The starting design is a nanobody (VHH) with no reliably predicted position on its target, the tRNA(adenine(34)) deaminase of Haloarcula vallismortis. Every structure and outcome here is computed, and none has been tested at the bench.

Target sequence: MPMLDFDEFDHEAHMRRAFELAETAVDRGDRPFGSVLVRDDEVVMEASNRVLTESDVRRHPELHLAYRAKREFEPDERAEVAMYTSTEPCPMCAGGLRYAGLGRVVYSVSNDEVSDFSGHEEPVRSGDILDGITEVVGPICQEEGLAIHADFDW

Starting nanobody: QVQLVESGGGLVQAGGSLRLSCTASGYPIEDLIMAWYRQAPGKERELVAAIFRSGLEVYADSVKGRFTISRDNTKNTVSLQMDSLKPEDTAVYYCNARISRRRRRTVERFWGQGTQVTVSS

Here is the predicted structure of the unmutated complex.
């Protein structure tokens, strides 16, 4: 039976789950970042940011899920997976995602927009790193995503 | 370096309107993220609305459809039009500005002194 095309997924529902995970990270003492992996319109993996509370730069949710996906899914399966992430993957995470070979990454808040809160500039866009491998789509739910950062005590 | 001065607060009946104004000095507001926060007695300070450098506006759910943020770059002023006011909108309202110093890799935040808004039933 054919799987749903990525464009048929409930993008807003999945992004809102990523926002919930970002808020969970804040409640724990981490920065507001969350991500989900979706296959055939069903969430198959989730992560929230744990960088500060675990003292581990690798615990960006995007990179964490990229490693988990590579361990748990075959390449053909990963190509059918879309990531929904509250913030555009940074260069580190995009590099990890390039080796995971997901079909799509959908973001709410761009790295340029986050830099207005963090003061950290990300001159390399995720789409440049992932070109030819993973389609990068965004922004979606941008107002909701930005509200999280505006409300967070950066 | 950036100084923010709020005005326009006061006492108003429920269902009424107020317009808050915040004038910035020391920096062009079009290069800032400008926001309004409020703090009711015994509660944490909360975001009300923000306007980003792009002009994109963000609102707290509790004020959507009732409040409108805007800026006037020629007067270096950000405003909050508050319509259909409710007693729960009673708070001290603070103007806030953020500037990202990307070359220095820092973010500076500036606060006004606050203006009281009281909504009577």
């Amino acid at each position: 039976m054919p799987m749903l095309d990525f464009d048929e997924f409930d993008h807003e529902a999945h992004m809102r789950r990523a926002f919930e995970l970002a808020e969970t990270a804040v409640d724990r003492g981490d920065r507001p970042f969350g991500s989900v992996l979706v296959r055939d319109d069903e969430v198959v993996m989730e992560a929230s940011n744990r960088v500060l509370t675990e003292s581990d730069v690798r615990r960006h949710p995007e990179l964490h899920l990229a490693y988990r996906a590579k361990r748990e899914f075959e390449p053909d399966e990963r190509a059918e997976v879309a990531m929904y992430t509250s913030t555009e993957p940074c260069p580190m995470c995009a590099g990890g995602l390039r080796y995971a070979g997901l079909g799509r990454v959908v973001y709410s808040v761009s790295n340029d927009e986050v830099s207005d809160f963090s003061g950290h500039e990300e001159p390399v866009r995720s789409g440049d790193i992932l070109d030819g491998i993973t389609e990068v789509v965004g922004p979606i739910c941008q107002e909701e995503g930005l509200a999280i950062h505006a409300d967070f005590d950066w | 370096q950036v100084q923010l001065v709020e005005s326009g607060g006061g006492l108003v009946q429920a269902g009424g309107s107020l317009r808050l104004s915040c004038t910035a000095s020391g920096y062009p507001i079009e290069d800032l993220i400008m926001a309004w926060y409020r703090q009711a007695p015994g509660k944490e300070r909360e975001l009300v609305a923000a306007i980003f450098r792009s002009g994109l506006e963000v609102y707290a759910d509790s004020v959507k459809g009732r409040f409108t943020i805007s800026r006037d770059n020629t007067k270096n002023t950000v405003s909050l039009q508050m319509d259909s006011l409710k007693p729960e909108d009673t708070a001290v309202y603070y103007c806030n500005a953020r500037i990202s110093r990307r070359r220095r890799r820092t973010v500076e935040r500036f606060w006004g002194q606050g203006t009281q808004v009281t909504v009577s039933s």

Residues are numbered sequentially along each chain, not by an antibody scheme. Each candidate carries mutations in the nanobody and is compared with the reference, the best design so far.

Candidate 1 changes R to Y at position 98 and V to Y at position 107, both in CDR3, and is a poorer predicted binder. Neither it nor the starting design docks convincingly, so there are no dependable contacts to explain the decline. The starting design remains the reference.

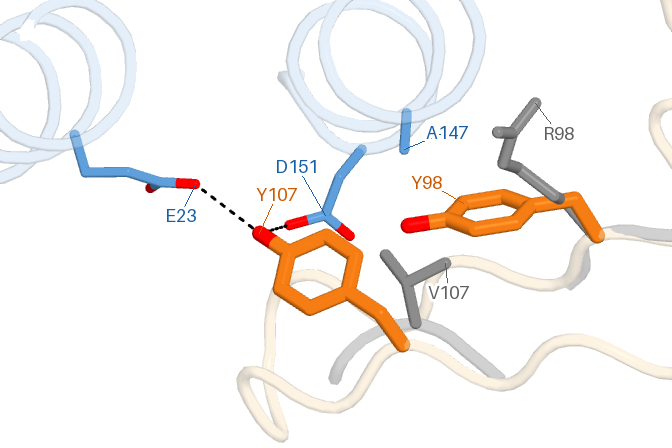
R to Y at 98 and V to Y at 107, with the old binder laid onto the new pose, old side chains gray, new ones orange and target E23, A147 and D151 blue. The close-ups each come from a single predicted structure, whose polar contacts are dashed; only those that persist from model to model count as bonds in the text.

Candidate 2, with S to E at position 100 and R to K at position 105, is inferior by the score and is dropped. CDR3 becomes less positive, which may suit this acidic target poorly, but the placement is too uncertain to confirm that.

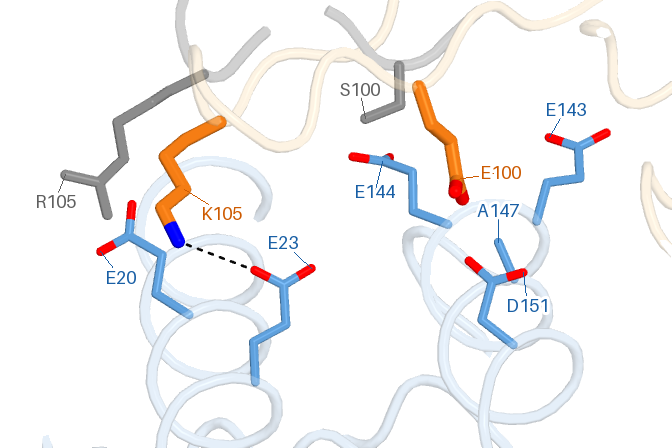
S to E at 100 and R to K at 105, the old binder laid onto the new pose, with target E20, E23, E143 and E144.

In CDR2, candidate 3 changes L to F at position 56 and V to Y at position 58, and is predicted to bind about as well as the reference. The larger aromatic side chains bring no defined binding mode and are not kept.

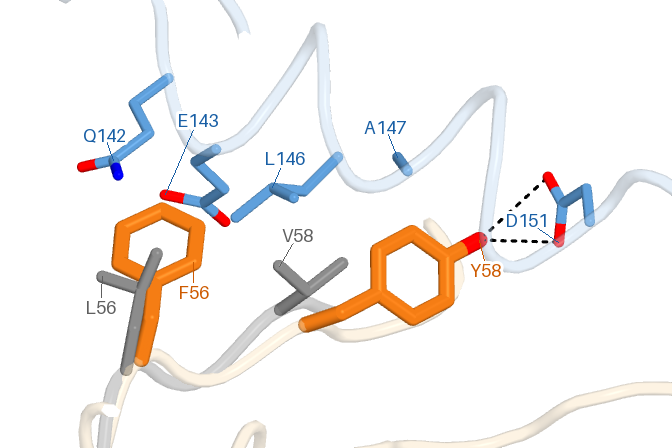
L to F at 56 and V to Y at 58, with target Q142, E143, L146 and A147.

Candidate 4 changes L to I at position 56 and R to G at position 105, and is a far better predicted binder. The nanobody now has a definite position. Its I56 rests against Q142 and L146 on a target helix, while G105 grazes target S118 and G119. Branched isoleucine may fit that helix well, and glycine may let CDR3 turn close to the target, but their contributions cannot be separated. This becomes the reference.

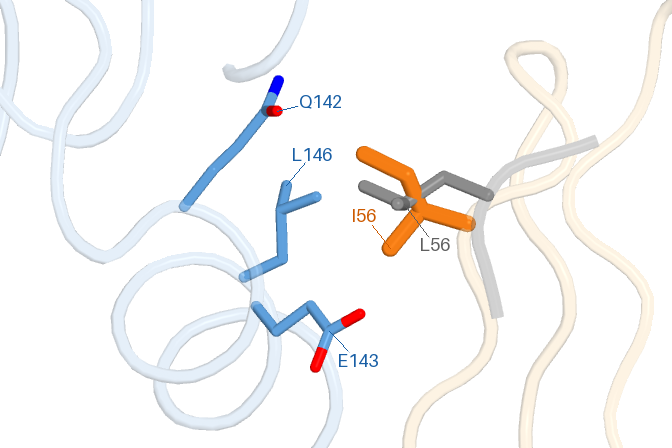
L to I at 56, with target Q142, E143 and L146.

G to T at position 105 and V to H at position 107, in candidate 5, are predicted to destabilize the complex greatly. In the reference, V107 lies against target F117 and S118, and G105 sits by target S118 and G119. The candidate has no reliable placement, perhaps because threonine restricts the loop or polar histidine suits the phenyl ring less well. Neither is kept.

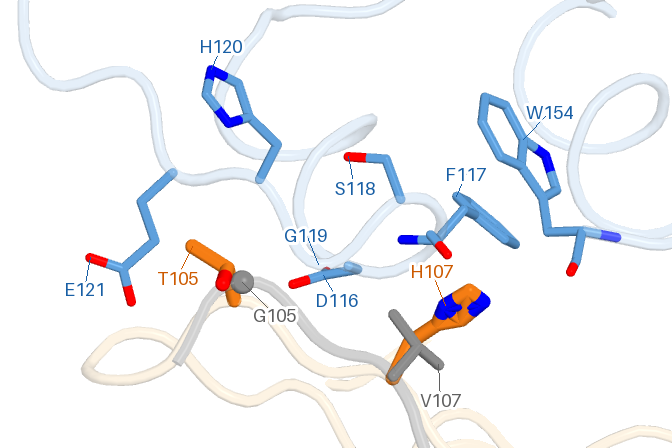
G to T at 105 and V to H at 107, with target F117, S118, G119 and H120.

Candidate 6 carries L to M at position 32 and E to A at position 57, and is predicted to bind more tightly. Position 32, in CDR1, has no consistent contact before or after. Position 57 stays at the edge of target E143, so removing its negative charge plausibly relieves repulsion, although the methionine could also contribute. The gain comes despite V107 losing its packing against target F117. Both mutations enter the reference.

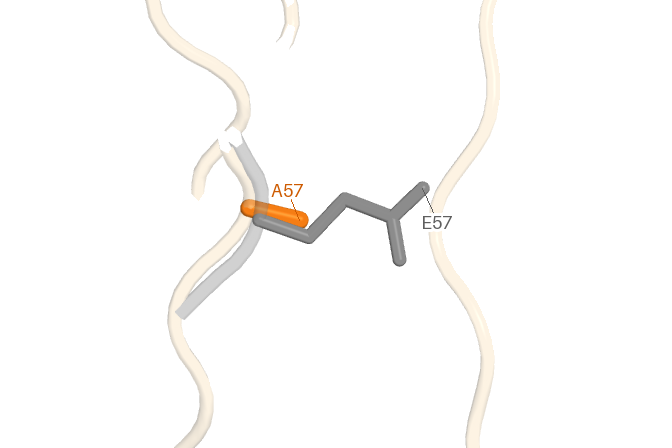
E to A at 57, with no target residue near enough to draw.

With I to K at position 56 and G to T at position 105, candidate 7 is far inferior by the score and is discarded. The defined pose is lost, and with it the fit of I56 against target Q142 and L146. A charge beside that leucine may be costly, but threonine at 105 also appears in candidate 5 and could account for the loss itself.

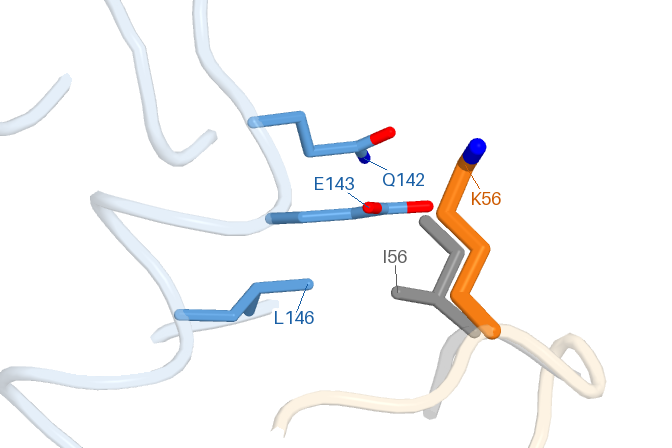
I to K at 56, with target Q142, E143 and L146.

Candidate 8 changes F to K at position 52 and T to L at position 106, and is predicted to bind far more weakly. In the reference, F52 of CDR2 covers a nonpolar patch formed by target F117, L146 and A150, whereas T106 only brushes target G119. The candidate no longer docks reliably. Placing a charge on that patch seems the likelier cause, and the reference stands.

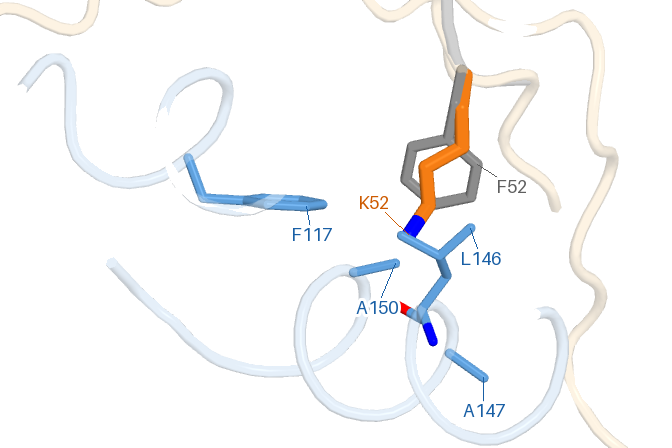
F to K at 52, the variant laid onto the earlier design's pose, with target F117, L146 and A150.

Candidate 9, with R to N at position 101 and R to F at position 109, is a poorer predicted binder and is set aside. Position 101 keeps its marginal contact with target G119, but F109 loses the light contact that arginine makes with target D153 and W154. Even peripheral arginines may help by attracting an acidic surface.

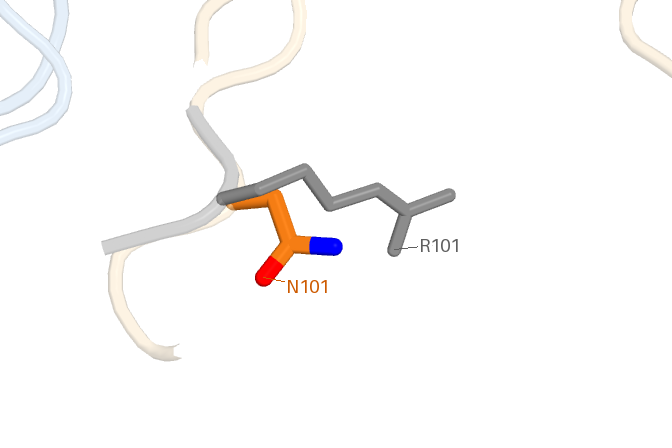
R to N at 101, with no target residue close enough to show.

Candidate 10 changes S to A at position 100 and R to Y at position 102, and is about level by the score. A100 still lies against target D116 but cannot make serine's hydrogen bond to the target S115 backbone. Y102 replaces arginine's salt bridges to target D112 and D116 with a hydrogen bond to D116 and broader packing along the target loop from G119 to E121. Contacts also shift elsewhere, with binder Y37 and L47 reaching target D151. Gains and losses appear to cancel, and the reference is unchanged.

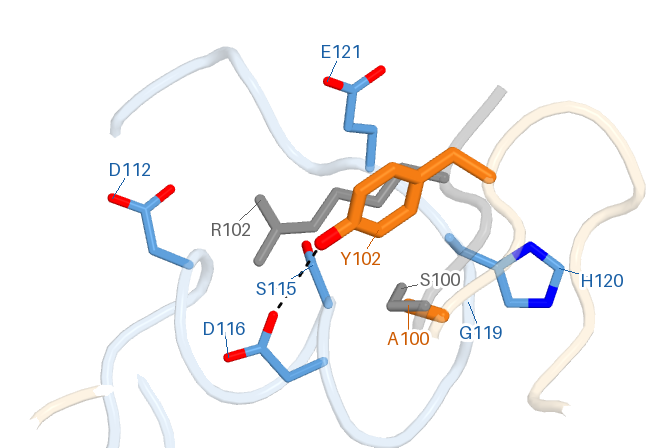
S to A at 100 and R to Y at 102, with target D112, S115, D116 and E121.

A to S at position 50 and R to H at position 53 make candidate 11 a far poorer predicted binder. R53 forms salt bridges with target D112 and D116, while the shorter, mostly neutral histidine scarcely reaches D116. Position 50 stays just in touch with target A150. The cost could come from lost contact at 53 or from a hydroxyl beside the nonpolar patch. Neither mutation is retained.

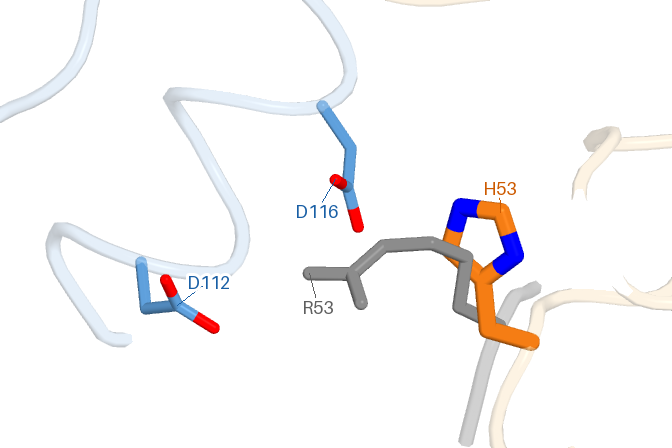
R to H at 53, with target D112 and D116.

Candidate 12 changes F to Y at position 52 and G to D at position 105, which is predicted to destabilize the complex severely. Its position on the target becomes uncertain. Tyrosine would bring a hydroxyl to target F117, L146 and A150, and aspartate would add bulk and charge where glycine skirts target S118 to H120. Either could be responsible, and both are dropped.

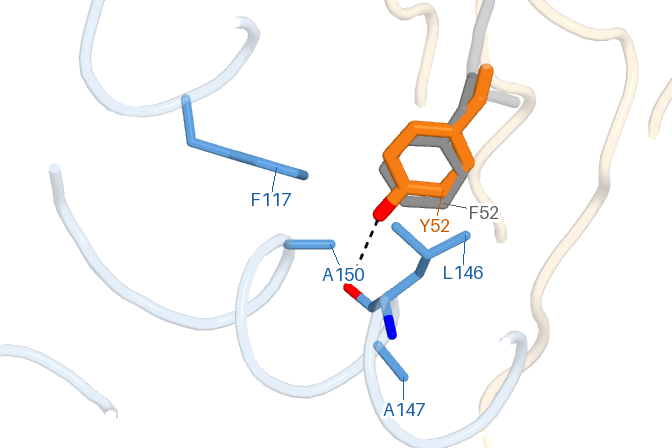
F to Y at 52, with target F117, L146 and A150.

In candidate 13, R to K at position 53 and R to Q at position 102 leave predicted binding about the same. K53 retains packing and a salt bridge with target D116. Q102 gives up arginine's salt bridges but hydrogen-bonds to the target S115 backbone, and binder Y37 and L47 again reach target D151. The bridges to target D112 therefore look replaceable. The reference stays.

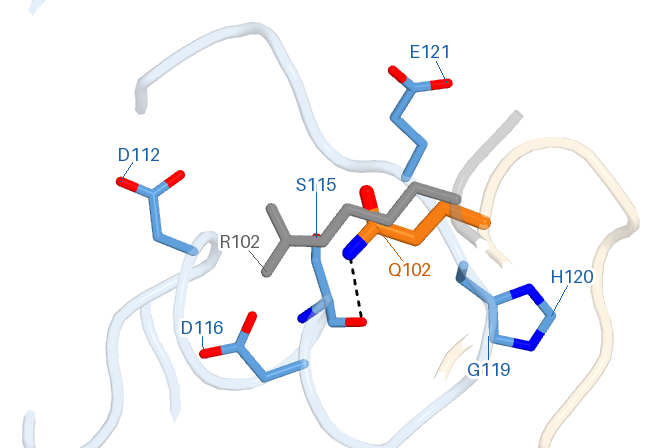
R to Q at 102, with target D112, S115, D116 and E121.

Candidate 14 has V to L at position 58 and T to S at position 106, and is predicted to bind more weakly. V58 fits against target E143, L146 and A147, but the longer leucine holds only A147, and framework L47 loses its packing with target A150. Position 106 brushes target G119 either way. This suggests that shape matters more than nonpolar bulk at 58, and the mutations are left behind.

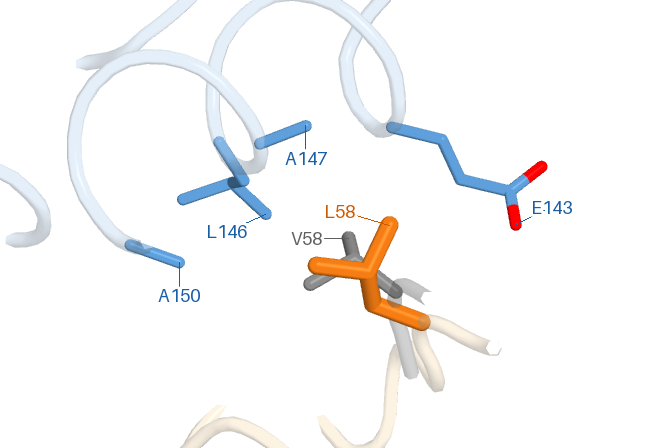
V to L at 58, with target E143, L146, A147 and A150.

Candidate 15 combines R to Y at position 102 with R to N at position 109, and is far inferior by the score. Y102 makes the same contacts as in candidate 10, while N109 loses touch with target D153 and W154. Since the tyrosine is tolerated alongside A100, suspicion falls on the loss of R109, in line with candidate 9. Its faint contacts alone do not explain so large a drop. The reference is retained.

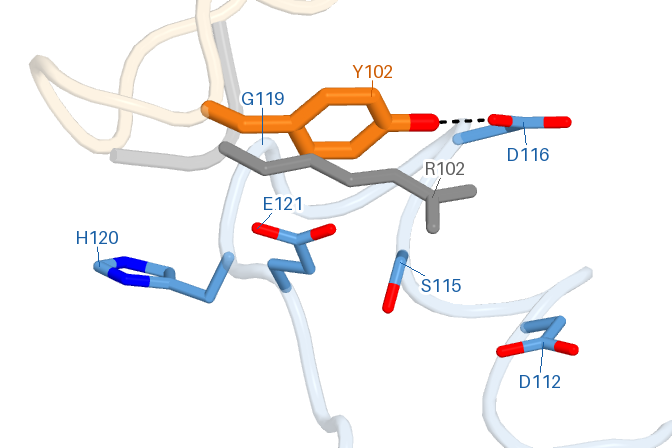
R to Y at 102, with target S115, D116, G119, H120 and E121.

With A to L at position 57 and G to S at position 105, candidate 16 is predicted to bind much more weakly and is rejected. The contacts offer no explanation: both positions keep their glancing approaches, and R109 even gains packing against target W154. CDR3 may need a backbone shape that favors glycine, though leucine at 57 could share the blame.

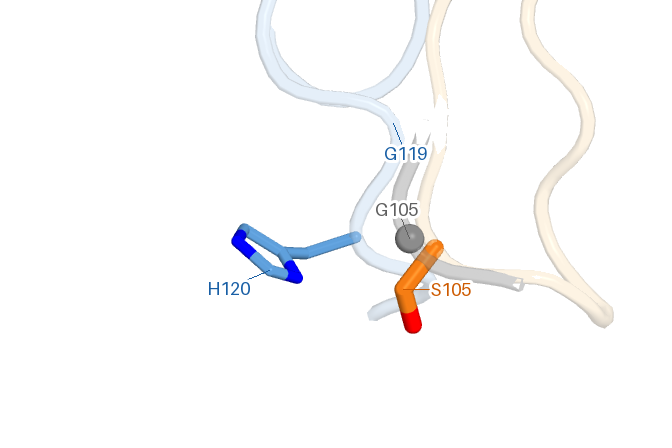
G to S at 105, with target G119 and H120.

Candidate 17 changes F to M at position 52 and R to L at position 53, and is superior by the score. M52 stays against target F117 and L146 but no longer reaches A150. L53 gives up the salt bridges to target D112 and D116 yet still presses against D116, and binder L47 gains packing with target D151. Flexible, nonpolar methionine plausibly suits the patch. At 53, packing may matter more than charge, since arginine, lysine and leucine all provide it and histidine does not. Both mutations pass into the reference.

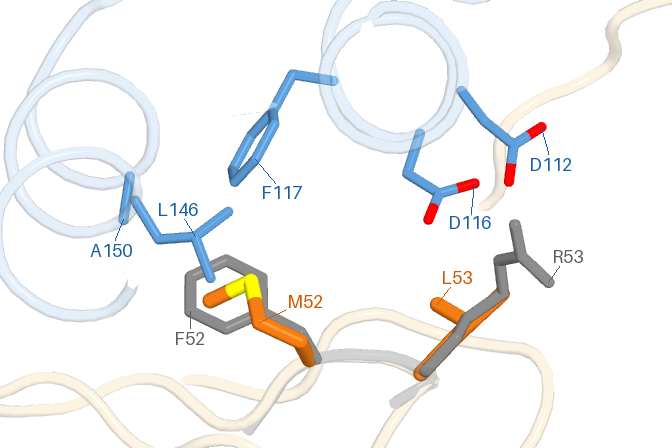
F to M at 52 and R to L at 53, with target D112, D116, F117 and L146.

A to P at position 57 and R to P at position 98, in candidate 18, are predicted to destabilize the complex sharply. R98 lies against target F117 and hydrogen-bonds to the target A150 backbone, whereas P98 makes no lasting contact. Binder R102 also loses a salt bridge to target E121. P57 remains at the fringe of target E143, though either proline could distort the backbone. Neither is carried forward.

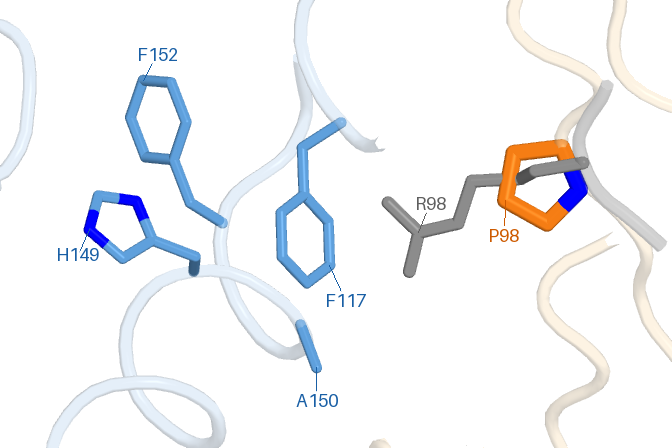
R to P at 98, with target F117, H149, A150 and F152.

The best design overall is candidate 17, a far better predicted binder than the start, with a confidently modelled interface. It carries L to M at position 32, F to M at 52, R to L at 53, L to I at 56, E to A at 57 and R to G at 105.

Final nanobody: QVQLVESGGGLVQAGGSLRLSCTASGYPIEDMIMAWYRQAPGKERELVAAIMLSGIAVYADSVKGRFTISRDNTKNTVSLQMDSLKPEDTAVYYCNARISRRRRGTVERFWGQGTQVTVSS

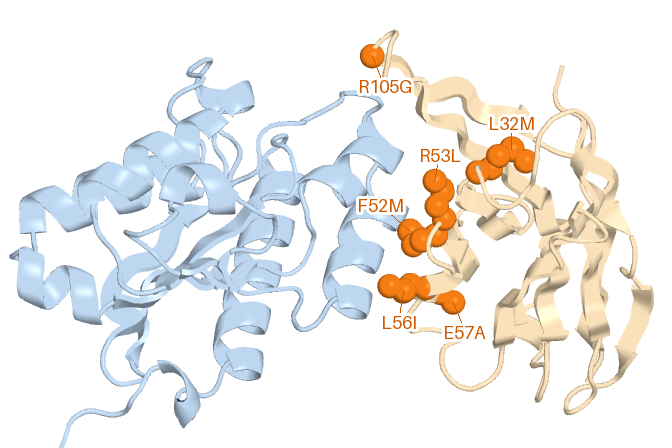
The whole final complex, with the target pale blue, the binder pale orange and side chains that differ from the start as orange spheres.

On this target, the predictions favor nonpolar coverage of the helical surface around F117, L146 and A150. The binder supplies it through methionine or phenylalanine at 52, isoleucine at 56 and compact valine at 58, supported by I33 and framework L47. Position 53 appears to need a side chain that lies against target D116, charged or not. Small, neutral alanine is favored at 57, beside target E143.

Around that patch, the predictions favor a polar, positively charged CDR3. Binder R98 and S100 hydrogen-bond to the target backbone, and V107 rests on target S118. R102 pairs with target D112, D116 and E121, though other hydrogen-bonding side chains can stand in. R109 seems harder to replace, and in the final model it forms a salt bridge with target D153 and a hydrogen bond to the backbone of target W154. Glycine is favored at 105, as every candidate that replaces it fares far worse.

Because mutations come in pairs, these individual preferences remain inferences. They argue against charged or hydroxyl-bearing side chains on the nonpolar patch, extra length at 58, any side chain at 105, proline at 98 and the removal of R109.